# A helical minibinder against a MerR-type protein

The target is an HTH merR-type domain-containing protein from Actinomycetota. Its binding site is largely helical, with hydrophobic patches bordered by acidic side chains.

Target: MEAGRYLFKVGNQLQKSGEPQGEVVMDYSKNVELLEPIDLSEHLDKVELYLGQVCQIAGISKMQLDYWTNKAQIPTKGKKQRIYDIDALETVMLIKQAKDKGLNLGAAIDAARRFREAGVKTPA

Starting binder, 66 residues: DKKKLKKKLEKLLKKIIKAYVKLRRFRRAIKIYGSKEVKEAEKEMSIILKKLIKEFKKVMKEAEEQ

This is the structural model for those sequences.
């Protein structure tokens, strides 16, 4: 099941409060022994989010996110529902930041790409 | 109440993820620019993330005691 690839299902299981489920499908922070901030950040890199969750975190509408995802060709997973990993979320938030600074969408996408590439392509 | 605690955990998790992505951006900016201002921003965001994770653990512990 594609939607079940990530282990974050809190919203789905919470709707069955009349039937307590011993197995709460946990967020990533609960699937592992998250005792220290360093360990948590390693697990945060594995977070996968649905479109609605990305919208809430990035502060943009579903229509904007759909449009940006297509225009920027942001890699996502899933056949019926897009799944964003941490890198995709970072790209969305960079585009949002550039848009907030007054760049048009095309320029914002380009700026986000260059920023992410510069951070990875250290000198050689 | 357990339902209230679960809502609080969801909110905290979103804040943690947002703070973590911001932290990643500042660390990348340090590699690019290396300015004192970016290094201070990274330090401040790291403190915020640590506080959010501590609160998340506290609420998790309260939820387990229910």
């Amino acid at each position: 099941m594609e939607a079940g690839r990530y282990l974050f299902k809190v919203g789905n299981q919470l709707q069955k409060s009349g039937e307590p489920q011993g197995e709460v499908v946990m967020d990533y922070s609960k699937n592992v022994e998250l005792l220290e901030p360093i360990d948590l950040s390693e697990h945060l890199d594995k977070v996968e989010l649905y479109l609605g969750q990305v919208c809430q975190i990035a502060g943009i509408s579903k229509m904007q996110l759909d449009y940006w995802t297509n225009k920027a060709q942001i890699p996502t997973k899933g056949k019926k529902q897009r799944i964003y990993d941490i890198d995709a979320l970072e790209t969305v938030m960079l585009i949002k930041q550039a848009k907030d600074k007054g760049l048009n969408l095309g320029a914002a996408i380009d700026a986000a790409r260059r920023f992410r590439e510069a951070g990875v392509k250290t000198p050689a | 109440d357990k339902k209230k605690l679960k809502k609080k955990l969801e909110k905290l998790l979103k804040k943690i993820i947002k703070a973590y992505v911001k932290l990643r951006r500042f660390r990348r900016a340090i590699k690019i620019y290396g300015s004192k201002e970016v290094k201070e921003a990274e330090k401040e965001m790291s403190i915020i993330l640590k506080k959010l994770i501590k609160e998340f653990k506290k609420v998790m512990k309260e939820a387990e005691e229910q």

All structures and outcomes here are computed, not measured. The binder meets the target mainly through its first helix. Each mutant is compared with the template, the best design so far, and changes are always to the binder.

## Tyr20 to Gly, Ile32 to Tyr

With glycine in place of Tyr20 and tyrosine in place of Ile32, predicted binding is far weaker than the template's. Tyr20 lies against target Leu44 and Ile86 and hydrogen-bonds to Asp45, while Ile32 meets target Phe115. The mutant has no reliable pose. Glycine gives up the ring and tends to destabilize helices, but either change could be responsible.

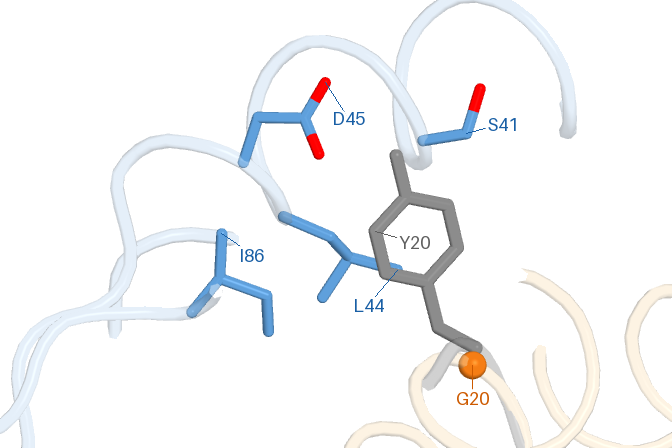
Glycine at 20, overlaid on the template pose near target Leu44, Asp45 and Ile86, with the old side chain gray, the new orange and target residues blue. In every panel, a dashed line is a polar contact in that particular model; the discussion ignores those that don't recur across predictions.

## Lys57 to Ala

Following substitution of alanine in place of Lys57, the target is expected to be bound much worse. This second-helix lysine only grazes target Glu36, yet the mutant cannot be placed with confidence. So slight a contact does not explain the result.

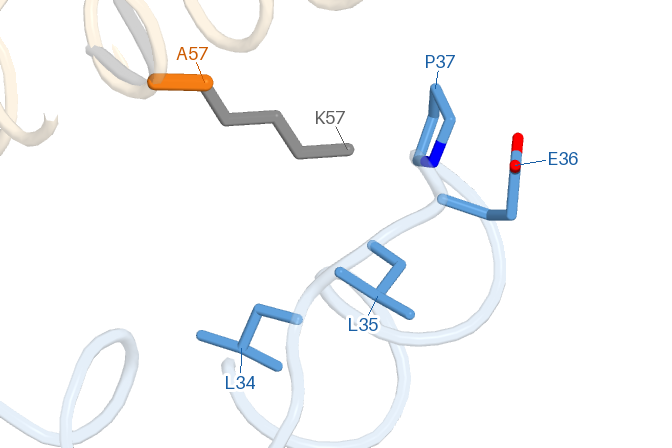
Alanine at 57, overlaid on the template pose near target Glu36 and Pro37.

## Leu13 to Asn, Ile17 to Leu

With asparagine in place of Leu13 and leucine in place of Ile17, the modelled interaction is strongly disfavoured. Leu13 rests on target Phe8, and Ile17 on target Leu49 and Ile57. No convincing complex emerges, perhaps because a polar amide or a differently branched side chain fits these greasy surfaces poorly.

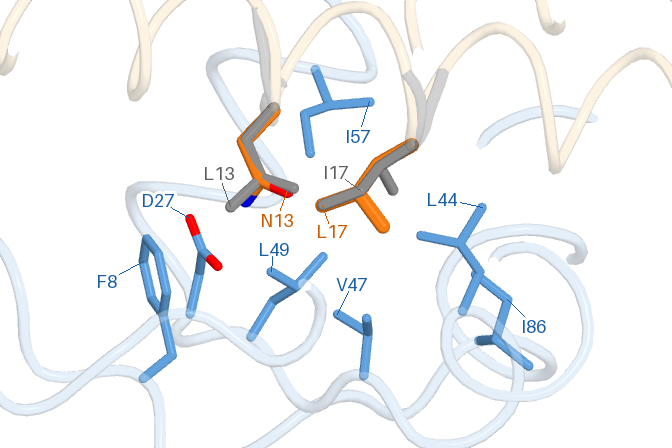
Asparagine at 13 and leucine at 17, overlaid on the template pose near target Phe8, Leu49 and Ile57.

## Lys14 to Leu, Arg28 to Lys, Lys57 to Ala

For leucine in place of Lys14, lysine in place of Arg28 and alanine in place of Lys57, the prediction is better binding. Position 14 trades a hydrogen bond to target Gln56 for packing against Gln53, Gln56 and Ile57. Lys28 stays on target Phe115 but lacks the arginine's salt bridge to Glu90, Ala57 makes no lasting contact, and the pose shifts.

Leucine's hydrophobic packing is a plausible gain, though nothing isolates it. The alanine that fared badly alone is tolerated here, and all three changes enter the template.

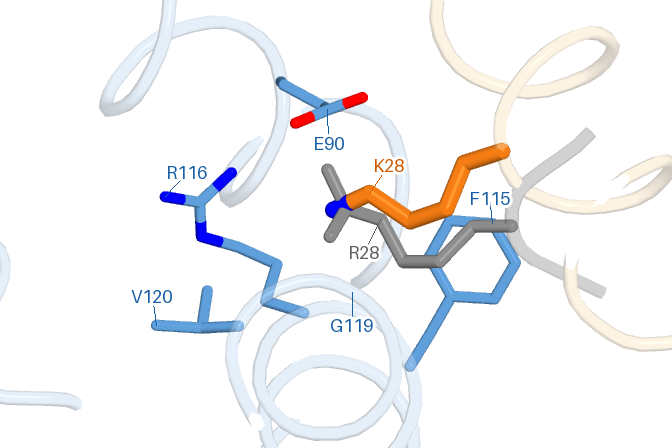
Lysine in place of Arg28, with target Glu90, Phe115 and Arg116.

## Leu13 to Asn, Val21 to Phe, Leu49 to Phe

Engineered into the template, asparagine in place of Leu13 and phenylalanine in place of both Val21 and Leu49 greatly loosen predicted binding. Neither leucine now touches the target consistently, but Val21 nestles among target Ile86, Leu89, Glu90 and Met93. No dependable pose remains, and a ring may be too large for that space.

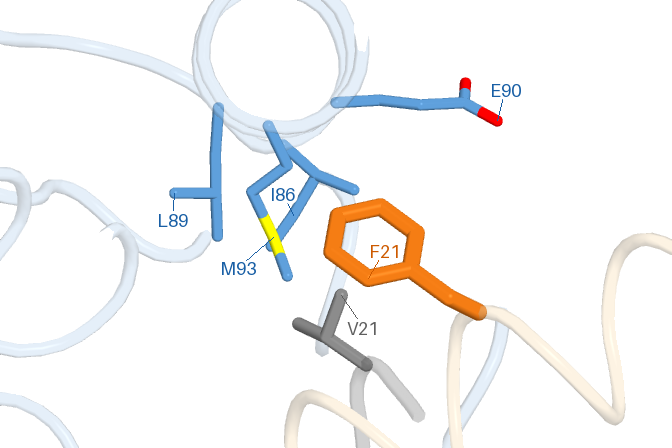
Phenylalanine in place of Val21, with target Ile86, Leu89, Glu90 and Met93.

## Ile53 to Ala

With alanine in place of Ile53, computed binding is about as strong as the template's. Isoleucine leans on target Leu40, whereas alanine just brushes Leu35 and Leu40. This second-helix contact seems to contribute little, and the template stands.

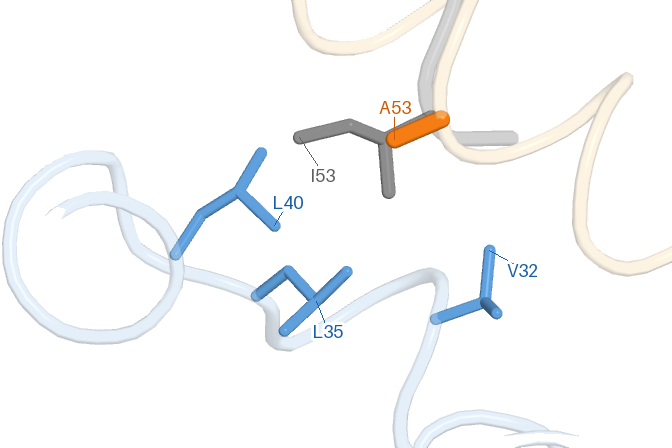
Alanine in place of Ile53, with target Leu35 and Leu40.

## Val21 to Ala, Ala29 to Leu

With alanine in place of Val21 and leucine in place of Ala29, the target is expected to be bound far worse. The mutant finds no settled position. Alanine could leave a gap beside target Ile86 and Met93, while leucine could crowd target Phe115, which Ala29 only skims.

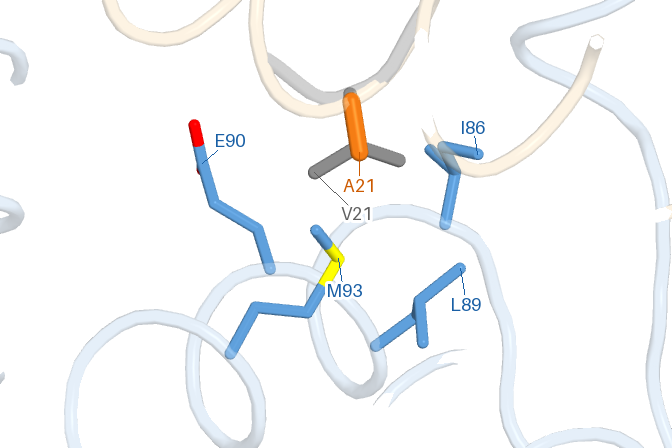
Alanine at 21, overlaid on the template pose near target Ile86, Leu89 and Met93.

## Glu10 to Asp, Tyr20 to His

With aspartate in place of Glu10 and histidine in place of Tyr20, the predicted interaction is heavily disfavoured. Glu10 has no persistent target contact, while Tyr20 both packs and hydrogen-bonds at target Ser41 and Asp45. The mutant's placement is uncertain, and this pair alone cannot tell us which change matters.

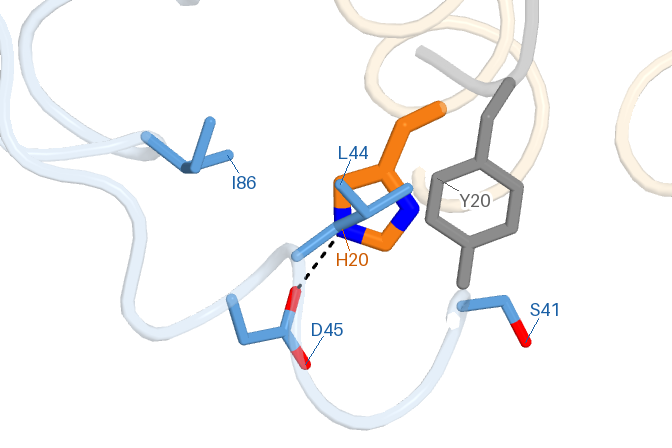
Histidine in place of Tyr20, with target Ser41, Leu44, Asp45 and Ile86.

## Arg24 to Ala, Arg27 to Phe

For alanine in place of Arg24 and phenylalanine in place of Arg27, the computed verdict is much worse binding. Arg24 forms salt bridges with target Asp45 and Asp87 and lies along Ile86, whereas Arg27 has no regular partner. The model loses its pose, plausibly because the acidic patch loses its countercharge.

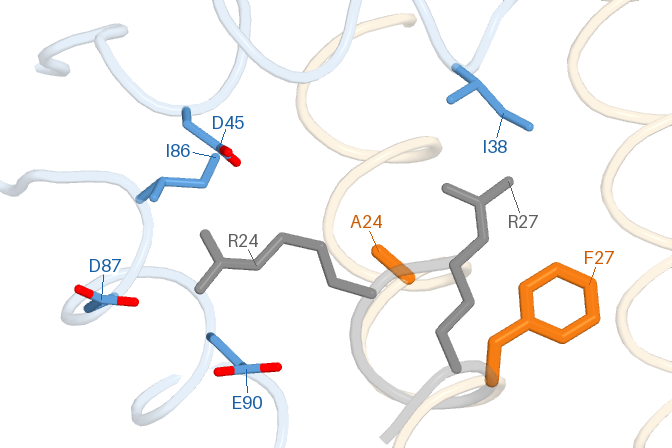
Alanine at 24 and phenylalanine at 27, overlaid on the template pose near target Asp45, Asp87 and Glu90.

## Leu13 to Val, Leu14 to Val

Introducing valine in place of both Leu13 and Leu14 greatly loosens modelled binding. Position 13 has no stable contact either way. Val14 keeps target Gln56 and Ile57 but loses Gln53, and the pose shifts, with binder Lys28 gaining a salt bridge to target Glu90. Valine's shorter reach and poorer helix-forming tendency may both count against it.

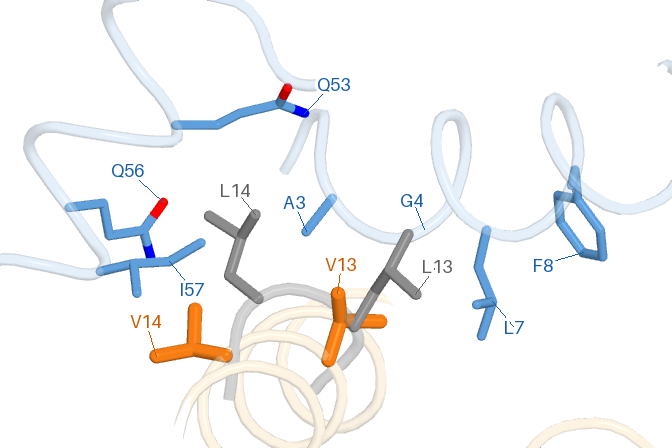
Valines in place of Leu13 and Leu14, with target Phe8, Gln53, Gln56 and Ile57.

## Ala29 to Arg, Ile53 to Arg

With arginine in place of both Ala29 and Ile53, predicted binding is far weaker, and no credible pose results. The original residues sit by target Phe115 and Leu40, respectively. Long, charged side chains probably suit one or both of these hydrophobic spots badly.

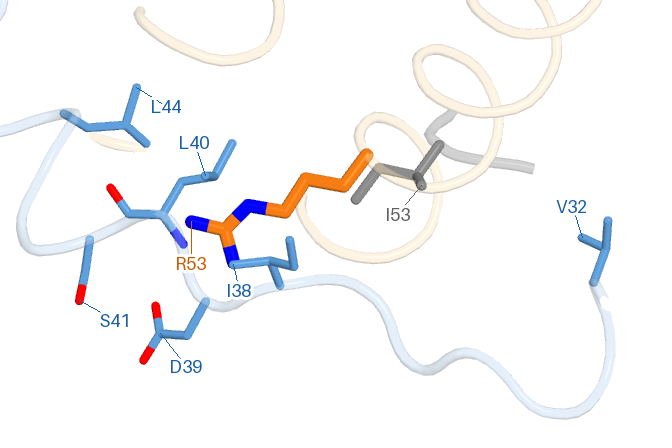
Arginine in place of Ile53, with target Asp39, Leu40 and Leu44.

## Tyr20 to Thr, Arg24 to His, Ala57 to Gln

With threonine in place of Tyr20, histidine in place of Arg24 and glutamine in place of Ala57, the target should be bound much worse, by prediction. Ala57 has no steady partner, but Tyr20 and Arg24 both engage target Asp45 and Ile86. The mutant does not dock convincingly. Threonine is short and histidine mostly uncharged, so both grips may fail together.

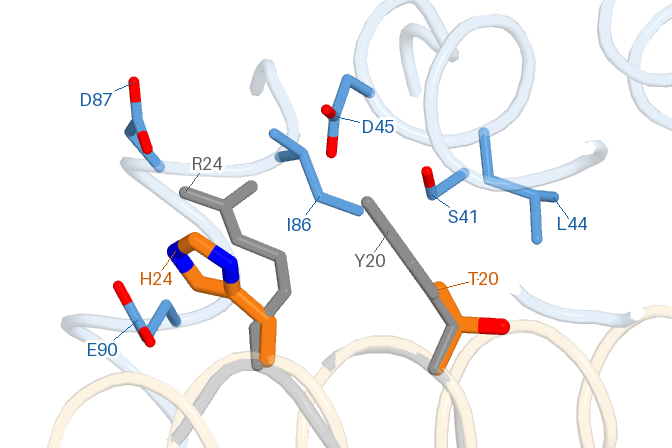
Threonine at 20 and histidine at 24, overlaid on the template pose near target Asp45, Ile86 and Asp87.

## Leu13 to Met, Tyr20 to His

With methionine in place of Leu13 and histidine in place of Tyr20, the modelled interaction is favoured. Met13 reaches target Val10, where leucine had no steady contact. His20 loses the hydrogen bond to the target's Ser41 backbone but keeps the one to Asp45, and still packs against Ser41, Leu44 and Ile86. Binder Tyr33 and Ile53 pick up target Phe115 and Pro37, respectively.

Both changes join the template. Histidine can evidently serve here, which casts suspicion on Asp10 in the earlier pairing, although Met13 might be compensating.

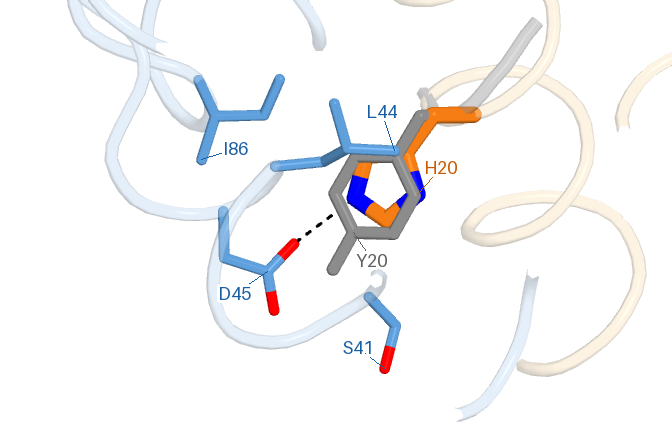
Histidine in place of Tyr20, with target Ser41, Leu44, Asp45 and Ile86.

## Glu10 to Val

For valine in place of Glu10, the prediction is far worse binding, with no trustworthy pose. Glu10 makes no lasting target contact, so the interface offers no explanation. Valine, like the aspartate tried earlier, forms helices less readily than glutamate, which may matter.

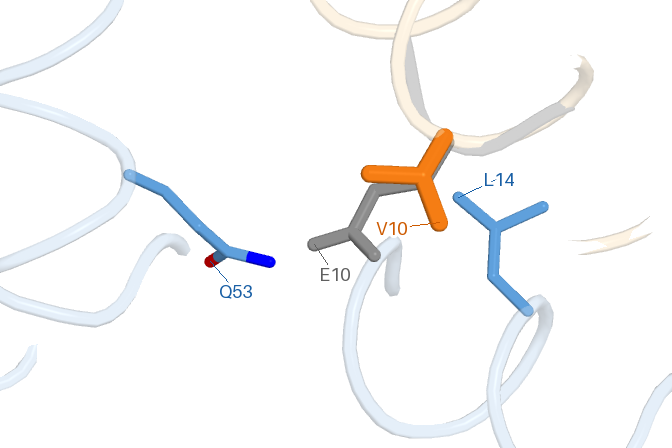
Valine at 10, overlaid on the template pose near target Leu14 and Gln53.

## Lys18 to Arg, Ile53 to Thr, Phe56 to Tyr

Together, arginine in place of Lys18, threonine in place of Ile53 and tyrosine in place of Phe56 roughly preserve predicted binding. Arg18 stays on target Ile57, Thr53 keeps target Pro37 but loses Leu40, and Tyr56 newly meets target Ile38. The pose shifts, and binder His20 and Arg24 lose their bonds to target Asp45 while His20 gains Leu40. Gains and losses may cancel, and the template is unchanged.

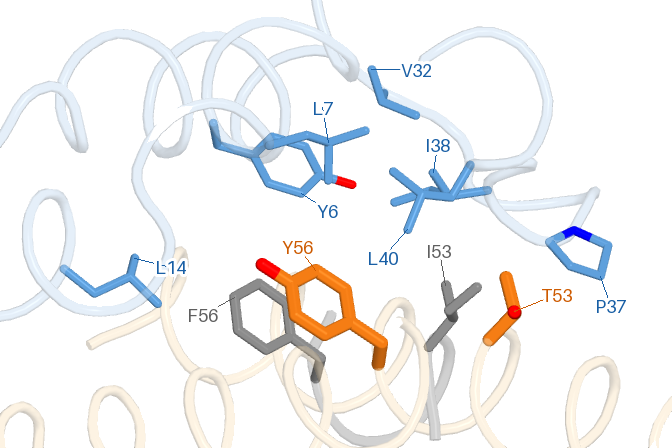
Threonine at 53 and tyrosine at 56, with target Pro37, Ile38 and Leu40.

## Val21 to Leu, Lys22 to Arg, Phe56 to Met

With leucine in place of Val21, arginine in place of Lys22 and methionine in place of Phe56, computed binding is much weaker and the pose is unresolved. Lys22 only grazes target Met93, and Phe56 has no consistent contact. That makes Val21 the likeliest cause: even leucine may overfill its niche beside target Ile86 and Leu89.

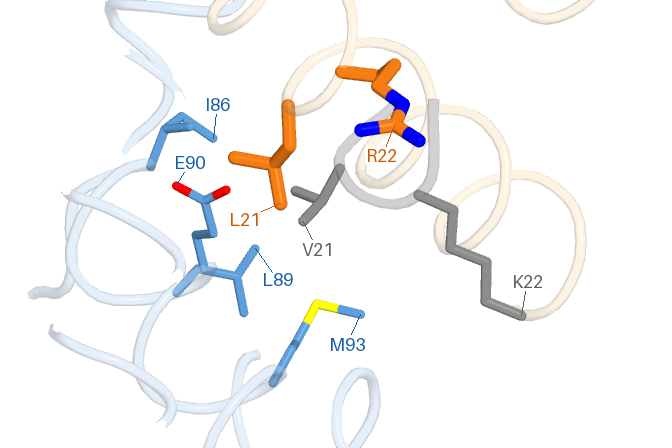
Leucine at 21 and arginine at 22, with target Ile86, Leu89, Glu90 and Met93.

## Arg25 to Ile

With isoleucine in place of Arg25, the target is expected to be bound better. Arginine lies against target Leu94 and Phe115 without forming a salt bridge. Isoleucine keeps both contacts and adds packing on target Glu90, although binder Tyr33 leaves Phe115. A compact hydrocarbon probably suits this patch better than a charged group, and the change is kept.

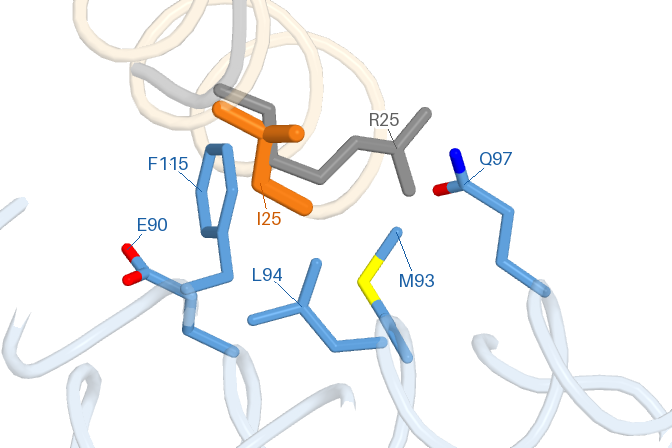
Isoleucine in place of Arg25, with target Glu90, Leu94 and Phe115.

## What this target wants

The best design carries Met13, Leu14, His20, Ile25, Lys28 and Ala57. Its interface is confidently modelled, and it is predicted to bind far better than the starting binder.

Final binder: DKKKLKKKLEKLMLKIIKAHVKLRIFRKAIKIYGSKEVKEAEKEMSIILKKLIKEFAKVMKEAEEQ

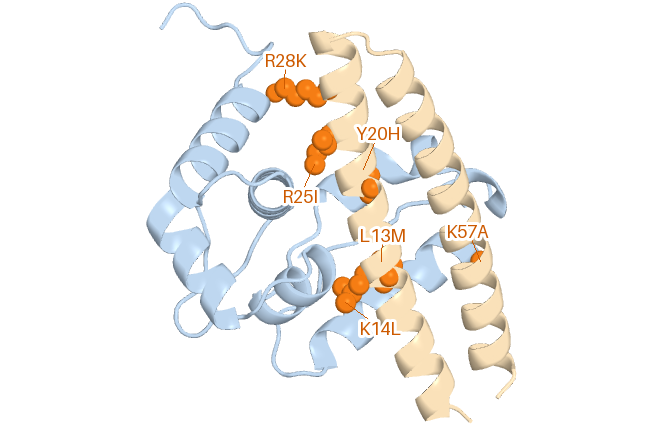
The final complex, with the target pale blue, the binder pale orange and changed side chains as orange spheres.

The predictions favor a mostly hydrophobic face on the first helix. Leu14 and Ile17 cover target Ile57, Val21 fits among target Ile86, Leu89 and Met93, and Ile25, Ala29 and Ile32 gather around target Phe115. The polar positions want a hydrogen-bonding ring at 20, histidine or tyrosine, facing target Asp45, and arginine at 24 for target Asp45, Asp87 and Glu90. Lys28 hydrogen-bonds to the target backbone around Arg116. The second helix seems more forgiving at 53, accepting alanine or threonine.

The predictions argue against resizing Val21, enlarging Ala29, shortening Leu14, or losing the ring at 20 or the charge at 24, though each was tried only alongside other changes. They also favor keeping Glu10, despite its lack of steady contact with the target.